# Fitting an antibody to a PAS fold-3 domain

A tryptophan sits on a strand of this PAS fold-3 domain-containing protein, in a site that combines hydrophobic helix surfaces with polar and charged residues. The binder is an antibody Fv.

Target: MNRVLNIRKVGFYCWDITNDRFYLDEICAEFFGISLKQAMQGISIFQMLEKVDIDHRNRVIETALLTLKAASFYDQEYAVRRSDGSILWVRTLGRYLVDEENIPFKRLGTMEEISPPDLRH

Starting design: VH: EVQLVQSGAEVKKPGSSVKVSCKASGYIFDILQFSWVRQAPGQGLEWMGVIYVLFDYTNYAQKFQGRVTITADESTSTAYMELSSLRSEDTAVYYCARGGGLGVTRLAYWGQGTLVTVSS VL: NFMLTQPHSVSESPGKTVTISCTRSSGNIGDGPVQWYQQRPGSAPTTVIYENTKRPSGVPDRFSGSIDSSSNSASLTISGLKTEDEADYYCQSYDNKSKQTVFGGGTKLTVL

Folding the sequences together gives this model.
Amino acid sequence: MNRVLNIRKVGFYCWDITNDRFYLDEICAEFFGISLKQAMQGISIFQMLEKVDIDHRNRVIETALLTLKAASFYDQEYAVRRSDGSILWVRTLGRYLVDEENIPFKRLGTMEEISPPDLRH
Amino acid sequence: EVQLVQSGAEVKKPGSSVKVSCKASGYIFDILQFSWVRQAPGQGLEWMGVIYVLFDYTNYAQKFQGRVTITADESTSTAYMELSSLRSEDTAVYYCARGGGLGVTRLAYWGQGTLVTVSS
Amino acid sequence: NFMLTQPHSVSESPGKTVTISCTRSSGNIGDGPVQWYQQRPGSAPTTVIYENTKRPSGVPDRFSGSIDSSSNSASLTISGLKTEDEADYYCQSYDNKSKQTVFGGGTKLTVL
């Protein structure tokens, strides 16, 4: 009991890298405007990137590839554009699991809604 | 749209080597892994190996271990397969293929094939 | 690695339904997603089913895929059979342990 818990929505996701399928819980699915059926069946990184604001896509995919290569911690903030035109900012965190050859096969993590960050270009 | 364009047909003598190229065009993300599959005349598909370009990791079918080398040049989006100590049984069409994204479990895009004929 | 076994050939009349089996020798059929490729003479294989049941864009819905854990097999079903469906068909799965692709031996489909 060492801090006040901030009660806000935190969703969980699993990226099955071997099959390139993102599985999203109900909270993550809501952030991306994705049906629970699609989220449970899994969607590809390409389908996820299509939900990311066009101005953020290159950075998001480049960081995904860099962290994948290094099996390093993933931490990215970006805007999601949903089909109804609404925009939501999310922070995505994740850790890679590697096999015995040190090839990543999963990324497990969280997503939470955030306020637009201070944009220092 | 992803296209895989392979080098042309080759005629080789037994004991020599062949190196087939496979140039990927379109989406750069799609060059992260390449598989090589061969098919002898009248026979089925036979997986030879894969390179995961991002990880500089290769994995070969046991049958070809020691004779096959798969490489990639990221700057030209080109994969290569070299098969050494050729025998008449190596006469086949050699295909390159890759997945439909980062996934490695399916071969979504195939090259046109390269006929390699090994005869004396 | 496990093996995938297919019948050597199957045949059926136009308008009918054919099913091509793909039986996995060890481990479970559900451990890796199953793909089906169609290959016409002189051409590269093309995907007709991926991830057990999914069809790529442009593949008619008369092509369907399934898996059956009790028989440890996958199946490709082609309904409303057309003469253009005459081809070789290969199943394919992935061995997560060895990180290797496994093809079935292939099935020649003849449309009589």
């Amino acid at each position: 009991m060492n801090r006040v818990l901030n009660i806000r929505k935190v969703g969980f996701y699993c990226w099955d890298i071997t099959n390139d399928r993102f599985y999203l819980d109900e909270i993550c699915a809501e952030f991306f405007g994705i049906s629970l059926k699609q989220a449970m069946q899994g969607i590809s990184i390409f389908q996820m990137l299509e939900k990311v604001d066009i101005d953020h896509r290159n950075r998001v995919i480049e960081t995904a590839l860099l962290t994948l290569k290094a099996a390093s911690f993933y931490d990215q903030e970006y805007a999601v554009r949903r089909s109804d035109g609404s925009i939501l900012w999310v922070r995505t965190l994740g850790r890679y699991l590697v096999d015995e050859e040190n090839i990543p096969f999963k990324r497990l993590g969280t997503m939470e809604e955030i306020s637009p960050p201070d944009l220092r270009h | 749209e992803v296209q895989l364009v392979q080098s042309g047909a080759e005629v080789k003598k037994p004991g020599s080597s062949v190196k087939v190229s496979c140039k990927a065009s379109g989406y750069i993300f799609d060059i992260l892994q390449f598989s090589w599959v061969r098919q002898a005349p009248g026979q089925g598909l036979e997986w030879m190996g894969v390179i995961y370009v991002l990880f500089d990791y290769t994995n070969y079918a046991q049958k070809f271990q020691g004779r096959v080398t798969i490489t990639a040049d990221e700057s030209t989006s080109t994969a290569y397969m070299e098969l050494s100590s050729l025998r008449s049984e190596d006469t086949a069409v050699y295909y390159c293929a890759r997945g439909g994204g980062l996934g490695v479990t399916r071969l979504a895009y195939w090259g046109q094939g390269t006929l390699v004929t090994v005869s004396s | 690695n496990f093996m995938l076994t297919q019948p050597h050939s199957v045949s059926e009349s136009p308008g009918k339904t054919v099913t091509i089996s793909c039986t996995r020798s060890s481990g479970n059929i559900g451990d890796g997603p199953v793909q089906w490729y169609q290959q016409r003479p002189g051409s590269a294989p093309t995907t007709v089913i991926y991830e057990n049941t999914k069809r790529p864009s442009g593949v008619p819905d008369r092509f369907s895929g399934s898996i059956d854990s009790s028989s440890n097999s996958a199946s490709l079903t082609i309904s409303g059979l057309k003469t253009e469906d005459e081809a070789d068909y290969y199943c394919q799965s992935y061995d997560n342990k060895s990180k290797q692709t496994v093809f079935g031996g292939g099935t020649k489909l003849t449309v009589l």

All structures and binding effects here are a model's predictions, not measurements. H: and L: mark the antibody's heavy and light chains, each numbered sequentially; target residues have no prefix.

## H:G101H

H:G101, in CDR-H3, grazes D20. Would you expect histidine here to destabilise the complex?

Prediction: No, stability likely stays about the same. Histidine rests against I45 and F46 without evident benefit, so the starting design stays.

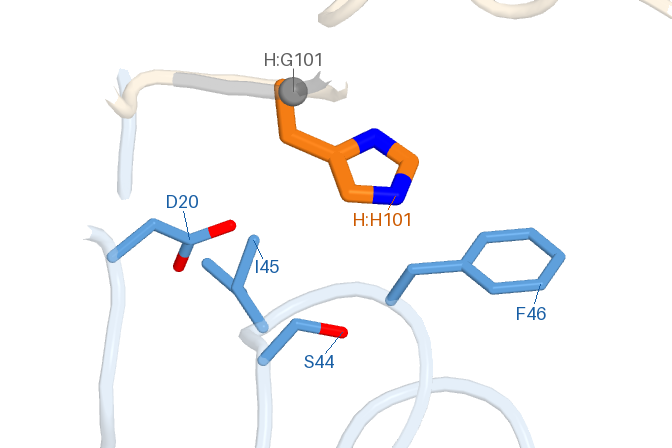
H:G101H, with the old residue gray, the new one orange and target residues D20, I45 and F46 blue. In every panel, a dashed line is a polar contact in that particular model; only those that persist from model to model count as bonds in the text.

## H:L54V

H:L54, in CDR-H2, leans on L68. True or false: with valine here, the antibody binds less well than the starting design.

Prediction: False; it is expected to bind about as well. Valine meets L65 instead, apparently trading one hydrophobic contact for another. Leucine stays.

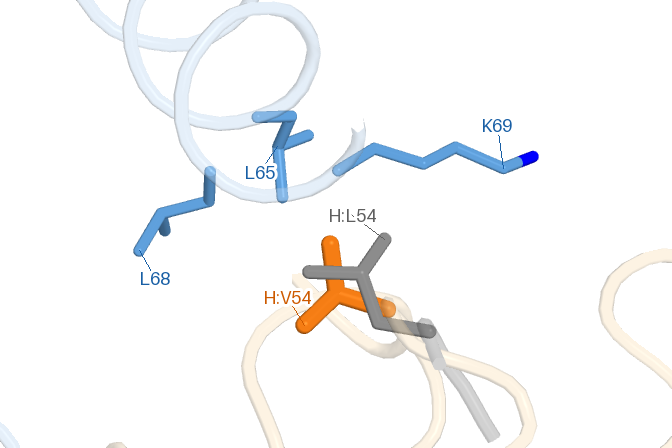
H:L54V beside L65, L68 and K69.

## H:G100E

H:G100, in CDR-H3, has no steady target contact. Does a candidate with glutamate here still hold on as well?

Prediction: Yes, and its modelled hold is even better. Glutamate only brushes D20, so the contacts do not explain the gain. This becomes the best design so far.

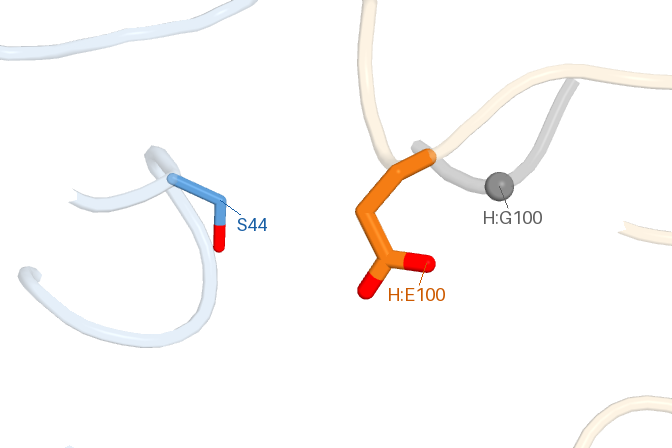
H:G100E near S44.

## H:Y57F and L:K99R

H:Y57, in CDR-H2, lies against E101 and I103; L:K99, in CDR-L3, forms salt bridges with D99 and E101. How do these changes alter recognition?

Prediction: Computed recognition worsens, and both are dropped. Phenylalanine hardly reaches E101, while arginine keeps only the D99 salt bridge. Weaker charge pairing may contribute, but this candidate cannot separate the changes.

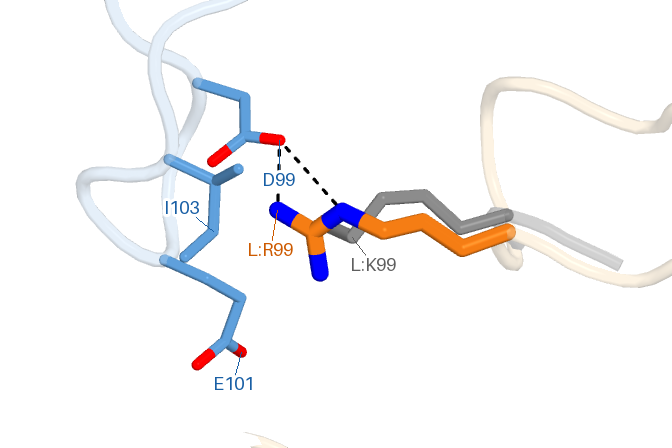
L:K99R with D99, E101 and I103.

## H:Y52R and H:L102M

H:Y52, in CDR-H2, touches I103; H:L102, in CDR-H3, rests on W15 and I17. Would you expect this pair to destabilise the complex?

Prediction: No, the complex is likely stabilised, and both carry forward. Arginine only skims I17 and I103. Methionine contacts W15, D20 and L68, with a backbone hydrogen bond to D20. Its flexibility may suit this spot, though either change could be responsible.

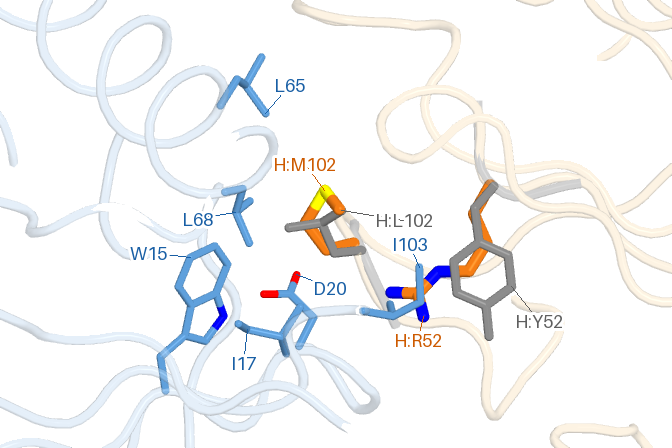
H:Y52R and H:L102M among W15, I17, D20, L68 and I103.

## H:M102I

H:M102 reaches W15, D20 and L68. True or false: with isoleucine here, binding falls below that of the best design so far.

Prediction: False; predicted binding is similar. Isoleucine keeps those contacts and the backbone hydrogen bond and adds I17, suggesting that either hydrophobic shape fits. Methionine stays.

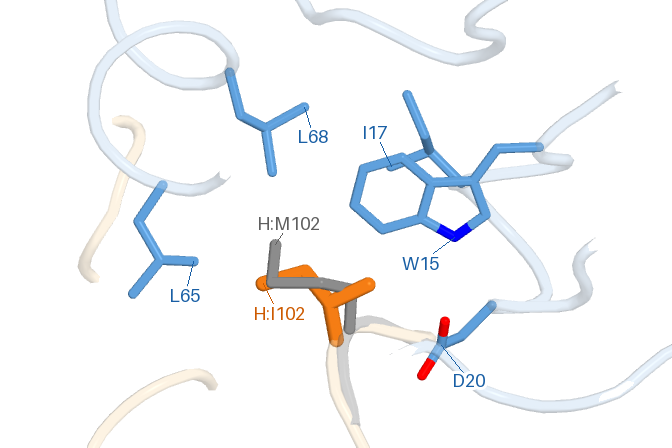
H:M102I beside W15, I17, D20 and L68.

## H:V104T and L:K99P

H:V104, in CDR-H3, hydrogen-bonds to T18, backbone to backbone; L:K99 pairs with D99 and E101. Does this candidate hold on as well as before?

Prediction: No, its modelled hold is far weaker, and neither change is kept. Threonine preserves the backbone bond, but proline loses both salt bridges. Lost charge and a constrained loop are plausible causes, though threonine may contribute.

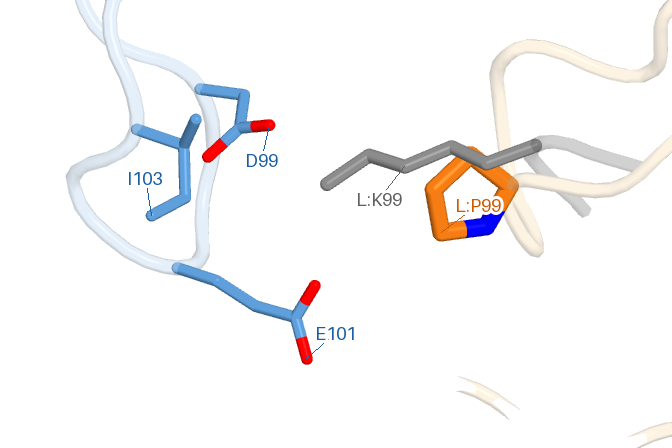
L:K99P near D99, E101 and I103.

## H:G101A and H:G103Y

Both CDR-H3 glycines make only faint contact, H:G101 with D20, I45 and F46, and H:G103 with I17 through D20. How does replacing them alter recognition?

Prediction: Computed recognition worsens greatly, so the glycines stay. Alanine meets F46, and tyrosine meets N19 and D20. These contacts do not explain the loss; perhaps the pair strains the loop.

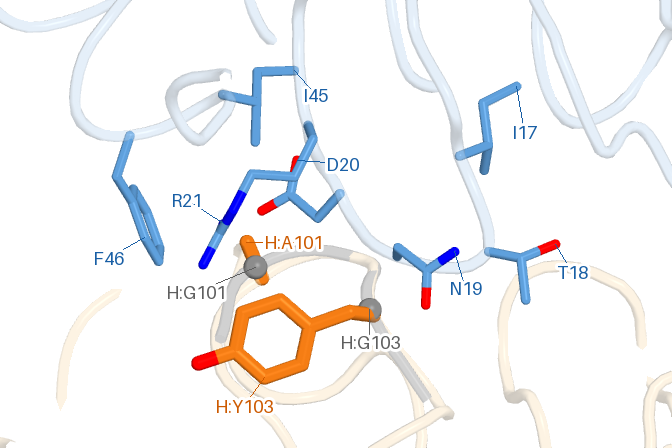
H:G101A and H:G103Y with N19, D20 and F46.

## H:Y27D and H:E100L

H:Y27, in CDR-H1, rests on F46; H:E100 brushes D20 and S44. Would you expect these changes to destabilise the complex?

Prediction: No, stability likely stays similar, and neither is adopted. Aspartate still touches F46 and leucine settles against S44, while H:Y57 loses E101. Unless the effects cancel, the charge of H:E100 seems dispensable.

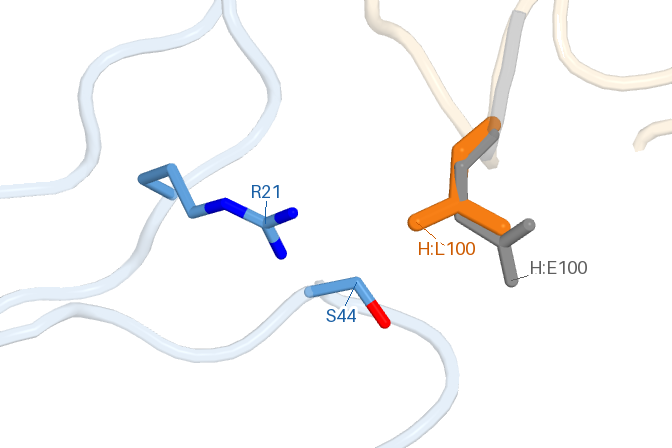
H:E100L near R21 and S44.

## H:I31F and H:L54V

H:I31, in CDR-H1, lacks a steady target contact; H:L54 now touches L65, L68 and K69. True or false: this candidate binds less well than the best design so far.

Prediction: False; it is predicted to bind better, and both changes carry forward. Phenylalanine nestles among I45, F46, L49, I61, A64, L65 and L68, while valine keeps leucine's partners. Since H:L54V alone makes little difference in the starting design, the ring filling this hydrophobic patch probably supplies the gain.

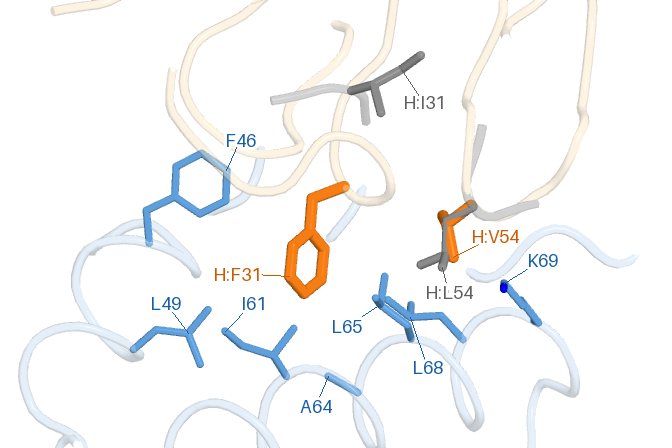
H:I31F and H:L54V among F46, L49, I61, L65 and L68, with the old binder laid onto the new pose.

## H:F31M and H:R52G

H:F31 occupies that helical patch; H:R52 skims I17, T18 and I103. Does this candidate still hold on as well?

Prediction: No, it likely holds on less well, and both are dropped. Methionine keeps I45, F46, L49 and L65 but misses I61, A64 and L68; glycine makes no steady contact. Poorer filling of the patch may matter, as may losing arginine.

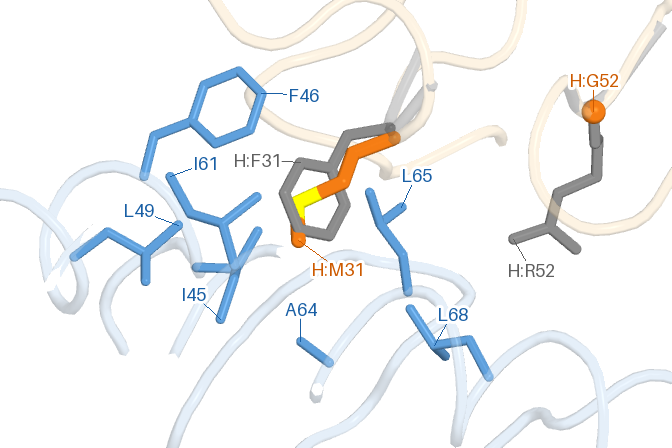
H:F31M and H:R52G with F46, I61, A64 and L68.

## H:Y27L

H:Y27 lies against F46. How does leucine here alter recognition?

Prediction: Computed recognition is essentially unchanged. Leucine also touches F46, joined by H:I28, so a ring appears unnecessary here. Tyrosine stays.

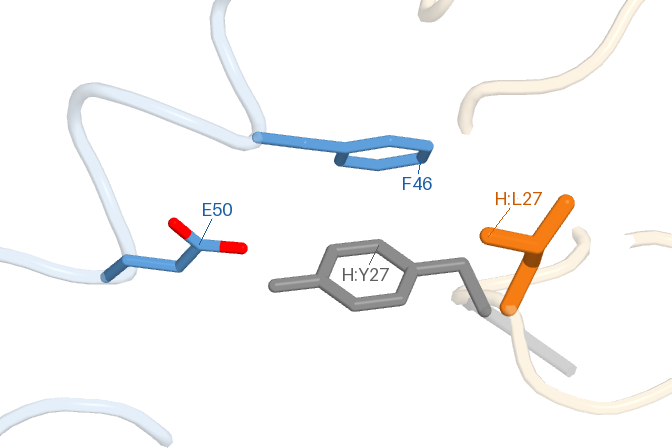
H:Y27L beside F46 and E50.

## H:Y57L

H:Y57 contacts E101 and I103 and hydrogen-bonds to E101. Would you expect leucine to destabilise the complex?

Prediction: No, stability likely remains similar. Leucine keeps only I103, suggesting that the bond to E101 adds little, perhaps because water can replace it. The change is not kept.

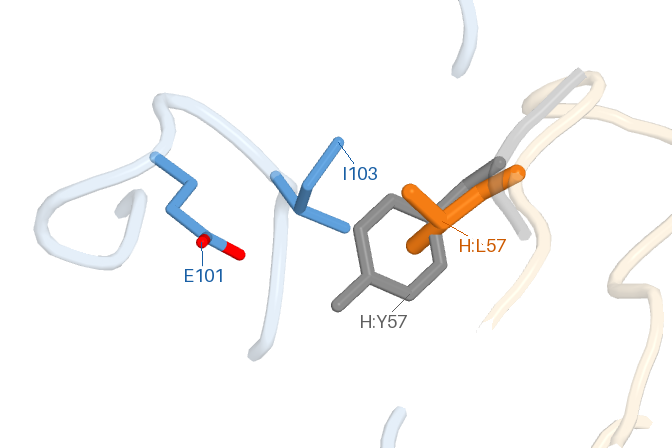
H:Y57L with E101 and I103.

## H:V54Q and H:M102N

H:V54 touches L65, L68 and K69; H:M102 touches W15, I17, D20 and L68. True or false: this candidate binds less well than the best design so far.

Prediction: True, predicted binding weakens, and both are dropped. Glutamine merely grazes valine's partners. Asparagine keeps W15, D20 and the backbone hydrogen bond but loses I17 and L68. Polar amides probably suit these greasy surfaces poorly, though each change's share is unknown.

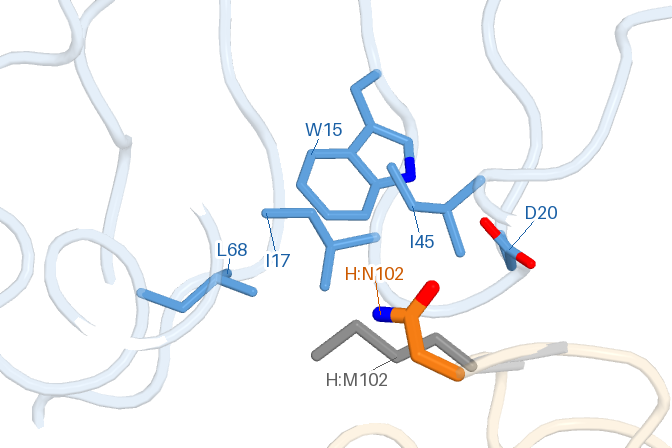
H:M102N among W15, I17, D20 and L68.

## H:G103S

H:G103 lightly brushes the loop from I17 to D20. Does a candidate with serine here hold on as well?

Prediction: Yes, its modelled hold is about equal. Serine meets N19 while H:M102 loses I17, possibly an even trade. Glycine stays.

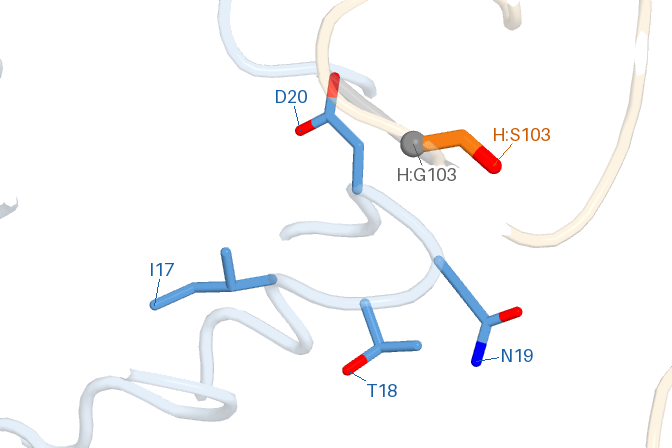
H:G103S beside I17, T18, N19 and D20.

## H:Y57F

H:Y57 offers E101 a hydrogen bond and rests on I103. How does removing its hydroxyl alter recognition?

Prediction: Computed recognition hardly moves, and tyrosine stays. Phenylalanine retains I103 alone. This points to L:K99R as the likelier cause of the earlier paired loss, although the surrounding design differs.

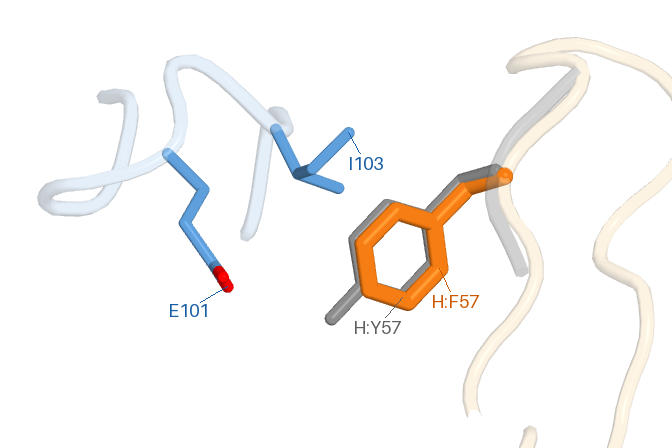
H:Y57F near E101 and I103.

## H:G103L

H:G103 has only glancing contact with I17 through D20. Would you expect a bulkier leucine to destabilise the complex?

Prediction: No, stability likely stays about the same, and the change is not adopted. Leucine lies against N19. There seems to be room, so the earlier loss with both glycines replaced may reflect tyrosine specifically, alanine, or their combination.

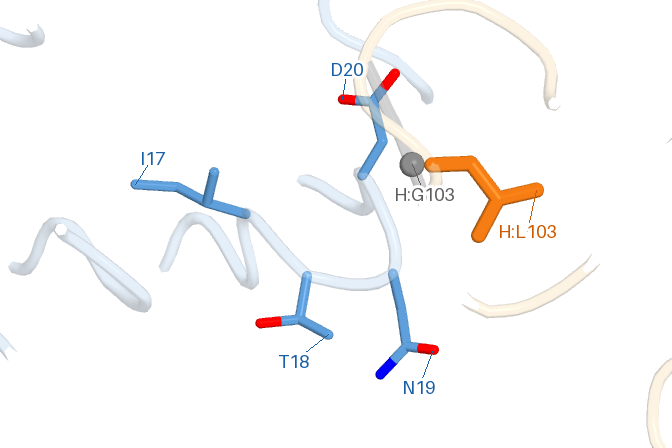
H:G103L with I17, T18, N19 and D20.

## What does this target want from a binder?

The best design overall carries H:I31F, H:Y52R, H:L54V, H:G100E and H:L102M. It is predicted to bind far better than the start, with a confidently modelled interface.

Final design: VH: EVQLVQSGAEVKKPGSSVKVSCKASGYIFDFLQFSWVRQAPGQGLEWMGVIRVVFDYTNYAQKFQGRVTITADESTSTAYMELSSLRSEDTAVYYCARGEGMGVTRLAYWGQGTLVTVSS VL: NFMLTQPHSVSESPGKTVTISCTRSSGNIGDGPVQWYQQRPGSAPTTVIYENTKRPSGVPDRFSGSIDSSSNSASLTISGLKTEDEADYYCQSYDNKSKQTVFGGGTKLTVL

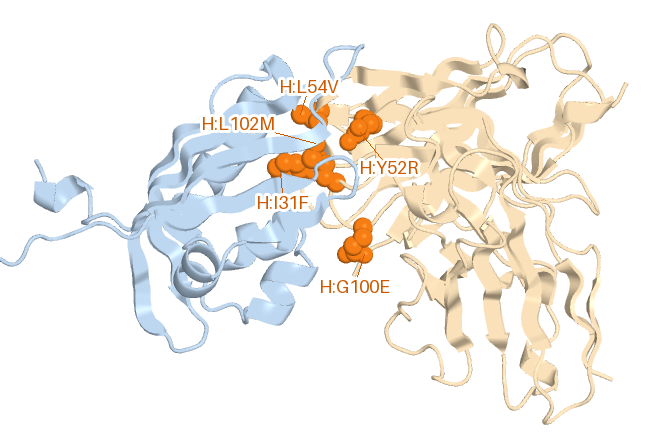
The final complex, with the target pale blue, the binder pale orange and the changed side chains as orange spheres.

The predictions favor a hydrophobic centre: an aromatic ring at H:31 against the helical patch, valine or leucine at H:54 beside L65 and L68, and methionine or isoleucine at H:102 on W15. H:F55, never varied, extends this surface to I103 and P104.

Around that centre, they favor lysine at L:99 facing D99 and E101, and glutamate, or possibly leucine, over glycine at H:100. The models also retain hydrogen bonds from H:V104 to T18 and H:T105 to N19, and the salt bridge from L:E51 to R21. Positions H:27, H:57 and H:103 tolerate the single changes tried.

The predictions argue against polar amides at H:54 and H:102 together, H:F31M with H:R52G, and H:G101A with H:G103Y. Replacing L:K99 also looks costly. Each of these warnings rests on paired changes, so the blame on any one residue remains an inference.